The target was an ATPase with chaperone activity: MYEENQSEIPESFMKLYVKPHQHKPSLPRAELTRRYELCEDLANMLVDTVSTQQFQLGITEDDALEKCWRGLQTQPDLVNGAESFWVVCRLAELLGWPLPESTWA

The starting antibody Fv, numbered sequentially along each chain: VH: EVQLVQSGAEVKKPGESLKISCKGSGYTFTDYIIGWVRQMPGKGLEWMGMINPGKSIIYYSEKFKVQVTISADKSISTAYLQWSSLKASDTAMYYCARNLTRTSLAYGYWGQGTLVTVSS VL: DIVMTQTPLSLSVTPGQPASISCRSSQSLLSIVQAINLHWYLQKPGQSPQLLIYELSKRASGVPDRFSGSGSGTDFTLKISRVEAEDVGVYYCMQTLELRPTFGQGTKVEIK

Modelled complex:
Amino acid sequence: MYEENQSEIPESFMKLYVKPHQHKPSLPRAELTRRYELCEDLANMLVDTVSTQQFQLGITEDDALEKCWRGLQTQPDLVNGAESFWVVCRLAELLGWPLPESTWA
Amino acid sequence: EVQLVQSGAEVKKPGESLKISCKGSGYTFTDYIIGWVRQMPGKGLEWMGMINPGKSIIYYSEKFKVQVTISADKSISTAYLQWSSLKASDTAMYYCARNLTRTSLAYGYWGQGTLVTVSS
Amino acid sequence: DIVMTQTPLSLSVTPGQPASISCRSSQSLLSIVQAINLHWYLQKPGQSPQLLIYELSKRASGVPDRFSGSGSGTDFTLKISRVEAEDVGVYYCMQTLELRPTFGQGTKVEIK
């Protein structure tokens, strides 16, 4: 079996593990794939929850994404900071919402 | 600075109606949620319900949803809690509280409380 | 509704000693994006409640660092590393998981 499915990992995720001035990710390909699949699965699992919260609380789409991002920040064993922002951006794409600001204050 | 100022203490008889108020200042009233919390004499805190005045979304505790009405008047930045027919068991301190941030349901700001006494 | 159970209901502490208050929920408060739906309040005698700890472990503005919150799943703890006279009052945990907050029954902390 090959670990040749590089076309399955988006460039946006690959870049989370590429340091400045480097061309290769800092993780082995198998682990990179597992991290990507986890983050993609998280984003898909959260679509209904995030949209429901946005409606029920009467908050903006950006506020709903920020709330989700704060929740992920509290689970460092699940995702790291870069991954959590990627997940939220992926959520925005899945929901058809504007991409969030690069920083929340 | 964020402040919640509640209406004054009330002494009422069973069967009377009552509407108490909570005026918010120092923030954009329609951007935040106001919750109501009951504390019976010598007892703990009980969540009664909440309102998002900007969207007119109201949630009630199951215990309280047929006993009280929550409302707001955006033009004067005021939330209300009202009874159509008070009972002696409604004797309690009533607090309003605002969420800390738009996305948190933790109550960061509290009114001073309104004592309601219902007795014959 | 999610039932929040605090232990102990009353606690008498010598000044300068640590104190620990437990809060247990009837179901897990861990949700991937709502995992931090546990907050702590202090109600000092004759006062309105005040936010002490929010989102599990974050101290509210002006709260001393002797207060800390922790926990996971269904089991949560508020710790006071060195109890002072001004810490007397009733402590409440509150969950916010499903847009229907519920409070624990409260823990009265007294100085002996």
């Amino acid at each position: 079996m090959y670990e040749e499915n590089q076309s399955e990992i988006p460039e946006s995720f690959m870049k989370l593990y590429v340091k400045p001035h480097q061309h290769k990710p800092s993780l082995p390909r198998a682990e990179l794939t597992r991290r990507y699949e986890l983050c993609e699965d998280l984003a898909n699992m959260l679509v209904d929850t995030v949209s429901t919260q946005q409606f029920q609380l009467g908050i903006t789409e950006d506020d709903a994404l920020e709330k989700c991002w704060r929740g992920l920040q509290t689970q460092p064993d699940l995702v790291n900071g870069a991954e959590s922002f990627w997940v939220v951006c992926r959520l925005a794409e899945l929901l058809g919402w504007p991409l969030p600001e690069s920083t929340w204050a | 600075e964020v402040q919640l100022v509640q209406s004054g203490a009330e002494v009422k008889k069973p069967g009377e109606s009552l509407k108490i108020s909570c005026k918010g200042s120092g923030y954009t009233f329609t951007d935040y949620i106001i919750g109501w919390v009951r504390q019976m004499p010598g007892k703990g805190l009980e969540w009664m319900g909440m309102i998002n005045p900007g969207k007119s979304i109201i949630y009630y505790s199951e215990k309280f949803k047929v006993q009280v009405t929550i409302s707001a008047d955006k033009s004067i930045s005021t939330a209300y809690l009202q009874w159509s027919s008070l009972k002696a068991s409604d004797t309690a301190m009533y607090y309003c509280a605002r969420n800390l941030t738009r996305t948190s349901l933790a109550y960061g700001y509290w009114g001073q409380g309104t004592l309601v006494t219902v007795s014959s | 509704d999610i039932v929040m159970t605090q232990t102990p209901l009353s606690l008498s502490v010598t000044p300068g000693q640590p104190a620990s208050i437990s809060c247990r929920s009837s179901q897990s408060l861990l949700s991937i994006v709502q995992a931090i739906n546990l907050h702590w309040y202090l109600q000092k005698p004759g006062q309105s409640p005040q936010l002490l700890i929010y989102e599990l472990s974050k101290r509210a503005s002006g709260v001393p660092d002797r207060f800390s919150g922790s926990g996971s799943g269904t089991d949560f703890t508020l710790k006071i590393s060195r109890v002072e006279a001004e810490d007397v009052g009733v402590y409440y945990c509150m969950q916010t998981l499903e847009l229907r907050p519920t409070f624990g029954q409260g823990t009265k902390v007294e100085i002996k």

All structures and outcomes here were computed, so each verdict came from a prediction rather than an assay.

The first step, VL E55D, shortened a CDR-L2 glutamate that formed a salt bridge with target Arg70. Predicted affinity decreased sharply, and the starting design remained the incumbent, the best so far. The variant could not be placed reliably on the target. Aspartate kept the charge but, being one methylene shorter, probably lacked the reach.

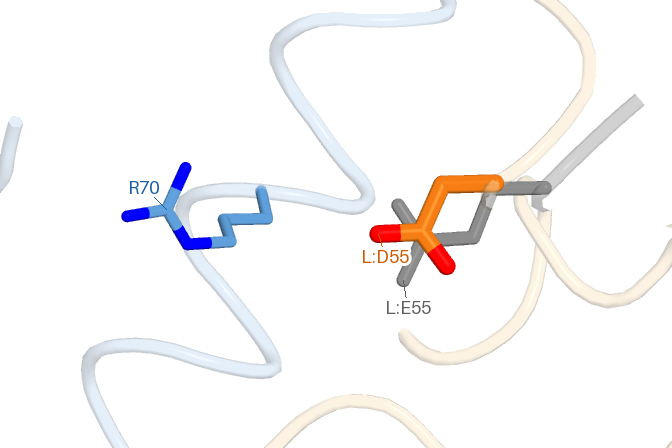
VL E55D near Arg70, with the old side chain gray, the new one orange and the target residue blue. The close-ups each come from a single predicted structure, whose polar contacts are dashed; the text goes by what most predictions agree on, which may be fewer bonds.

VH R102I replaced a CDR-H3 arginine that lay against target Asp63 and formed a salt bridge with it. The variant was expected to be a weaker binder. No dependable binding geometry emerged, plausibly because isoleucine offered the carboxylate no charged partner.

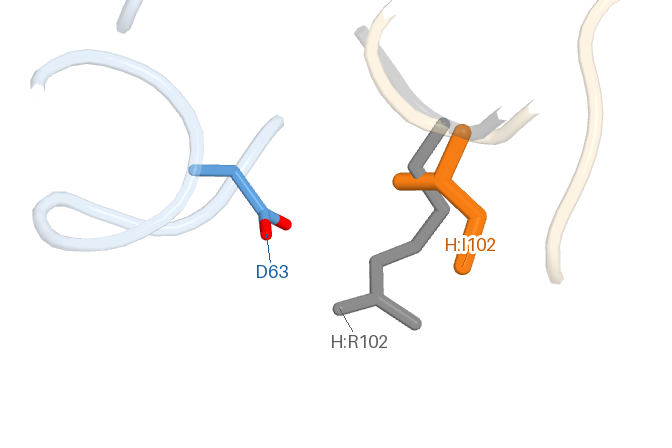
VH R102I beside target Asp63.

In CDR-L1, VL A35P changed an alanine with no consistent target contact. The replacement was computed to be favorable and was carried forward. Pro35 rested against target Arg70, while VL Gln34 lost contact with target Gln53, and VL Ile36 with target Thr74. The new packing, perhaps helped by proline's restricted backbone, apparently outweighed those losses.

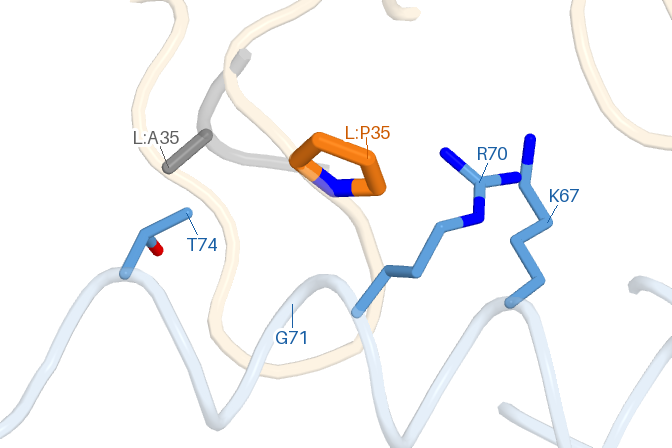
VL A35P near target Lys67, Arg70, Gly71 and Thr74, with the old binder superimposed on the new pose.

Next, VH I57Q altered a CDR-H2 isoleucine that only grazed the target from Phe55 to Gly58. It was predicted to weaken binding greatly. Gln57 hydrogen-bonded to the backbone of target Phe55, but VH Asn52 lost its bond to the target's Gly58 backbone, and target Arg70 lost its links to VH Thr103 and VL Glu55. The new bond may have come at the cost of shifting the binder.

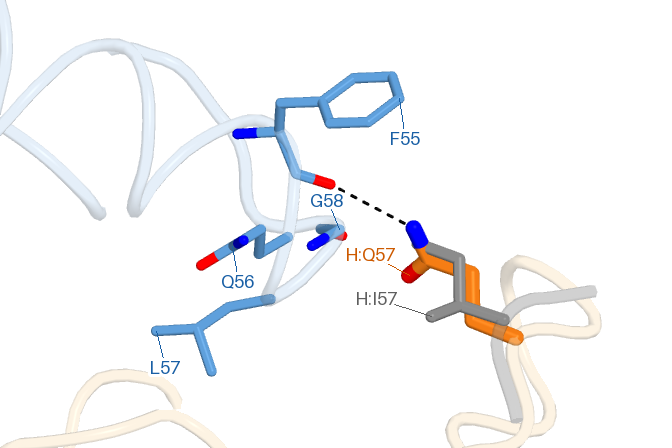
VH I57Q alongside target Phe55, Gln56, Leu57 and Gly58.

VH R102E reversed the charge of the arginine paired with target Asp63. Predicted affinity fell steeply. The complex had no trustworthy arrangement, consistent with repulsion between two acids replacing a salt bridge.

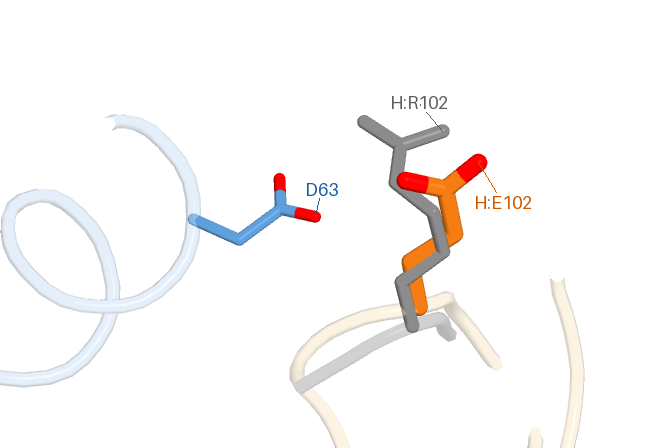
VH R102E near target Asp63, overlaid on the incumbent's pose.

VH Y59N exchanged a CDR-H2 tyrosine that hydrogen-bonded to the backbone of target Gln56. This was computed to be highly unfavorable. Asn59 still bonded to that backbone, and VH Thr103 gained packing against target Glu66, so the contacts did not explain the decline.

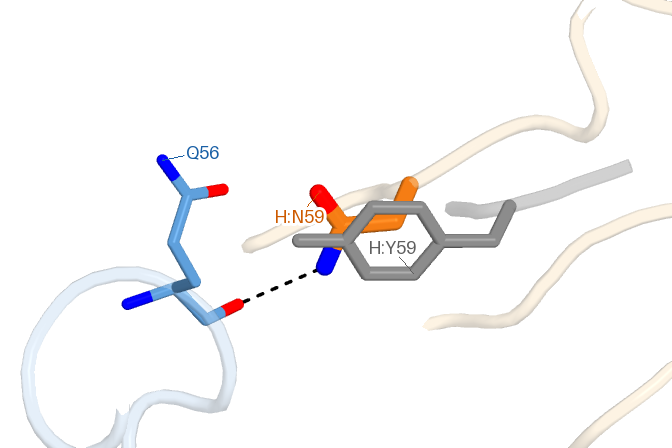
VH Y59N next to target Gln56.

One step combined VH I33Y/T103W with VL S31T. VH Ile33 had brushed target Leu57, and VL Ser31 target Gln75, while VH Thr103 lay against target Asp63 and Lys67 and hydrogen-bonded to Lys67 and Arg70. The result was expected to be a much weaker binder, and its placement was uncertain. Two bulky aromatics may have crowded the interface, but no single replacement could be blamed.

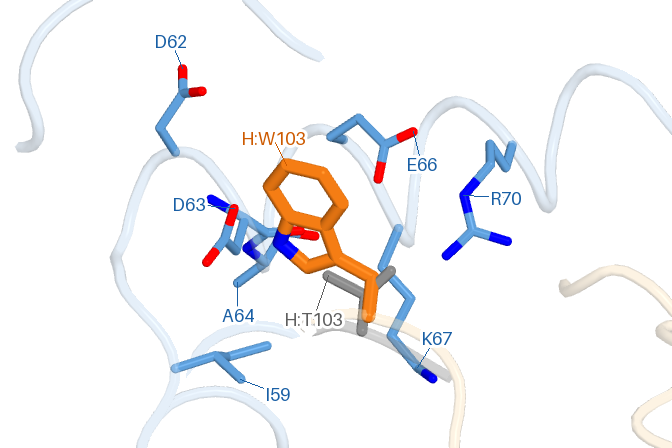
VH T103W overlaid on the incumbent's pose, among target Ile59, Asp62, Asp63, Ala64, Glu66, Lys67 and Arg70.

VH Y59Q put a longer amide in place of the tyrosine bonded to the target's Gln56 backbone. Predicted affinity decreased, though less than with asparagine. Again the hydrogen bond survived and VH Thr103 gained contact with target Glu66. Together the two amides suggested that tyrosine's size or rigid ring mattered beyond that bond.

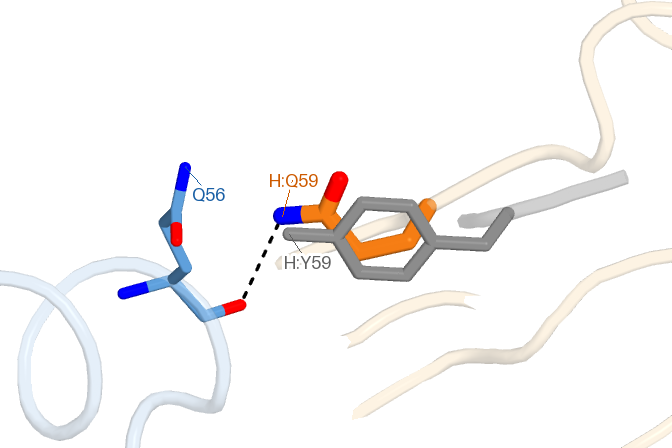
VH Y59Q facing target Gln56.

VL V33A trimmed a CDR-L1 valine that sat against target Leu46 and Thr49, both helical residues. The change was predicted to strengthen binding and joined Pro35 in the incumbent. Ala33 touched only Thr49, but VL Gln34 regained target Gln53 and VL Pro35 reached target Lys67. The smaller side chain probably let its neighbors settle closer.

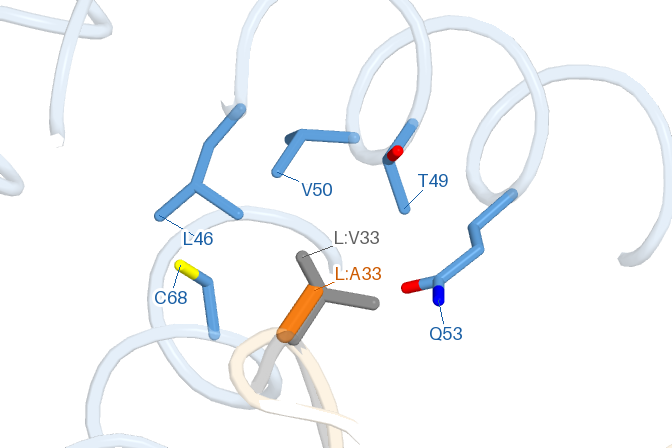
VL V33A amid target Leu46, Thr49, Val50, Gln53 and Cys68.

With VH R102N, a neutral amide replaced the arginine that bridged to target Asp63. The computed effect was strongly unfavorable, and no reliable complex was found. Hydrophobic, acidic and polar replacements had now all lowered predicted affinity, pointing to a need for arginine's charge, its length or both.

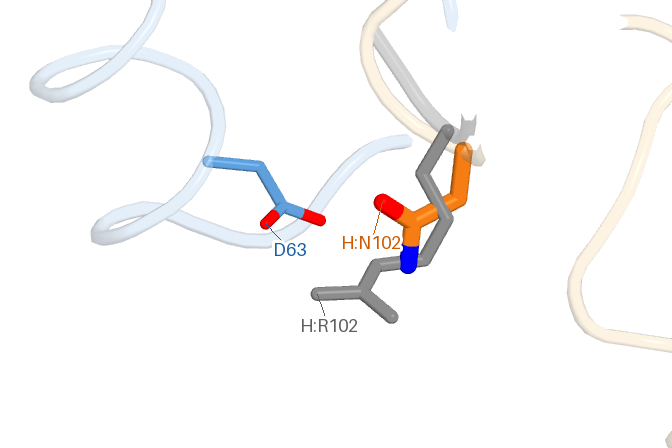
VH R102N and target Asp63, shown in the incumbent's pose.

Another step joined VH L105D to VL I32L/N37A. VH Leu105 had contacted target Leu57, VL Ile32 had leaned on target Leu42 and Leu46, and VL Asn37 had no steady target partner. Predicted affinity increased, and all three entered the incumbent. Asp105 formed a salt bridge with target Lys67, Leu32 moved to Gln75 and Leu78 in a target loop, and Ala37 made no lasting contact.

Elsewhere, VH Ile33 now packed against target Leu57, and VH Thr103 met target Glu66 and switched its backbone hydrogen bond from Lys67 to Arg70. VL Gln34 left target Gln53, and VL Pro35 left target Lys67. The new charge pair was a plausible contributor, but the gain could be assigned only to the three replacements together.

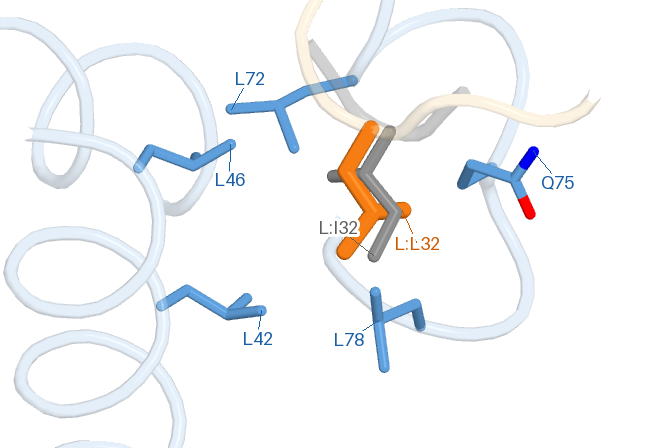
VL I32L among target Leu42, Leu46, Leu72, Gln75 and Leu78.

VH T103V swapped a hydroxyl for a methyl in the CDR-H3 residue that touched target Asp63, Glu66 and Lys67 and hydrogen-bonded to Arg70. Predicted affinity was essentially unchanged, so the incumbent kept threonine. Valine preserved the packing without the hydrogen bonds, suggesting that a compact, branched shape counted for more than polarity.

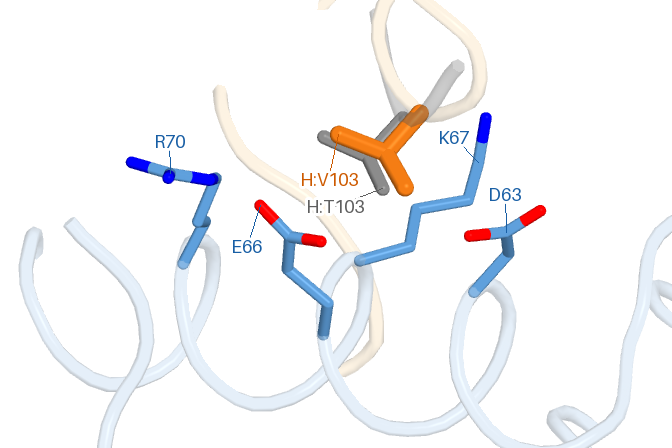
VH T103V against target Asp63, Glu66, Lys67 and Arg70.

The same threonine replacement, VH T103V, was then combined with VL A33V/Q34D. In the incumbent, VL Ala33 contacted target Thr49 and VL Gln34 lay against target Lys67. The combination was predicted to weaken binding substantially. Val103 added packing against target Arg70 in place of the hydrogen bonds, Val33 kept Thr49, and Asp34 gained a hydrogen bond to target Gln53 and a salt bridge to Lys67. VH Ile33 lost target Leu57. Since T103V alone had been neutral, suspicion fell on the VL pair.

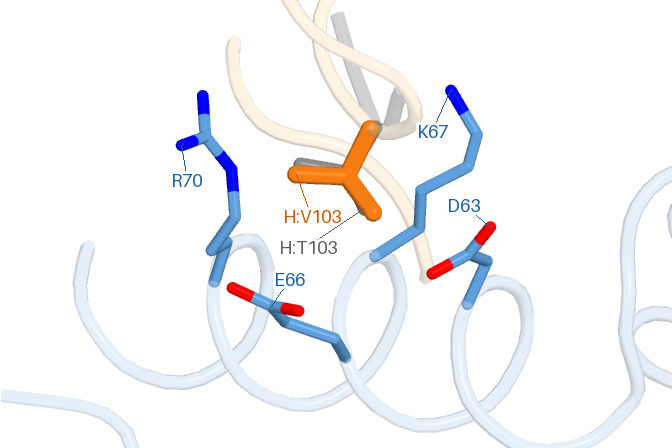
VH T103V in the combined variant, with target Asp63, Glu66, Lys67 and Arg70.

VH S104N enlarged a CDR-H3 serine that only skimmed target Arg70. It was computed to be roughly neutral and was not retained. Asparagine made equally marginal contact, so neither residue seemed to contribute much.

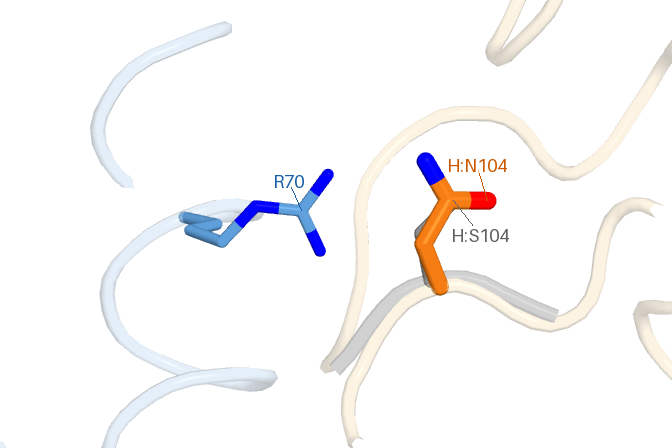
VH S104N close to target Arg70.

VH T103Y with VL P35E/E55D changed three partners of target Arg70. Thr103 had hydrogen-bonded to it while packing along the helix, Pro35 had rested on it and on target Gly71, and Glu55 had supplied a salt bridge. This variant was expected to bind far more weakly. Tyr103 lay against target Glu66, Lys67 and Arg70 but left Asp63, and both its backbone and VL Gln34 hydrogen-bonded to Lys67. Glu35 kept Arg70 but not Gly71, and Asp55 had no stable contact. The missing salt bridge fitted the result for E55D alone, although the other replacements may have contributed.

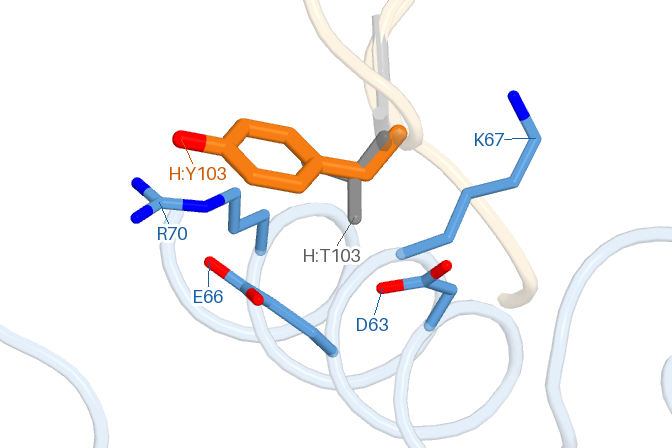
VH T103Y beside target Asp63, Glu66, Lys67 and Arg70.

On its own, VL Q34D introduced an acid where glutamine had lain against target Lys67. Predicted affinity dropped sharply. Asp34 again bonded to target Gln53 and paired with Lys67, while VH Ile33 lost target Leu57 and VL Pro35 lost target Gly71. With VH Asp105 already available to that lysine, another carboxylate may not have repaid the cost of shedding water and disturbing the packing. This replacement could also have accounted for the decline of the earlier combination containing it.

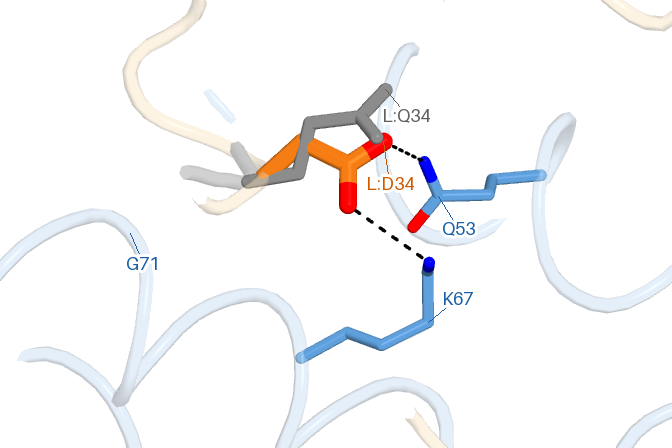
VL Q34D near target Gln53, Lys67 and Gly71.

The best design overall carried VH L105D and VL I32L/V33A/A35P/N37A. It had a confidently modelled interface and was expected to be a much stronger binder than the start.

Its sequence was: VH: EVQLVQSGAEVKKPGESLKISCKGSGYTFTDYIIGWVRQMPGKGLEWMGMINPGKSIIYYSEKFKVQVTISADKSISTAYLQWSSLKASDTAMYYCARNLTRTSDAYGYWGQGTLVTVSS VL: DIVMTQTPLSLSVTPGQPASISCRSSQSLLSLAQPIALHWYLQKPGQSPQLLIYELSKRASGVPDRFSGSGSGTDFTLKISRVEAEDVGVYYCMQTLELRPTFGQGTKVEIK

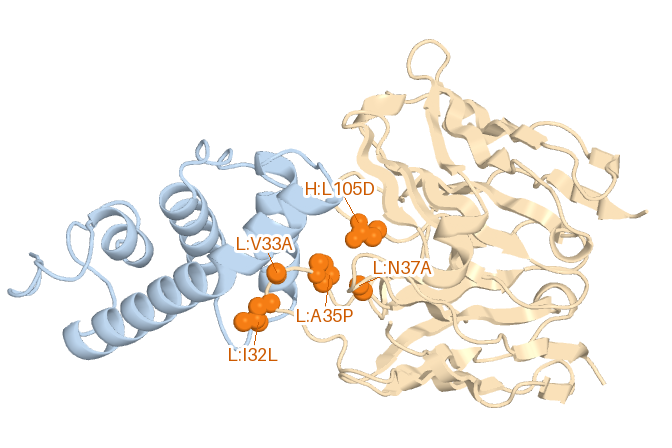
The whole final complex, with the target pale blue, the binder pale orange and side chains that differ from the start as orange spheres.

Against this target, the predictions favored long, complementary charged side chains: VH Arg102 for target Asp63 and VL Glu55 for target Arg70. VH Asp105 opposite target Lys67 and VL Leu32 against target Gln75 and Leu78 were supported only as a set with VL Ala37. Compact residues suited the helical surface, namely threonine or valine at VH 103, alanine at VL 33 and proline at VL 35. Around target Gln56 to Gly58, the preferred design kept VH Tyr59 and Ile57, with VH Asn52 bonding to the target backbone and VH Ile33 covering target Leu57. The predictions disfavored replacing VH Arg102, shortening VL Glu55, amides at VH 57 or 59, and aspartate at VL 34. Aromatics at VH 103 also looked risky, though they were tried only in combinations.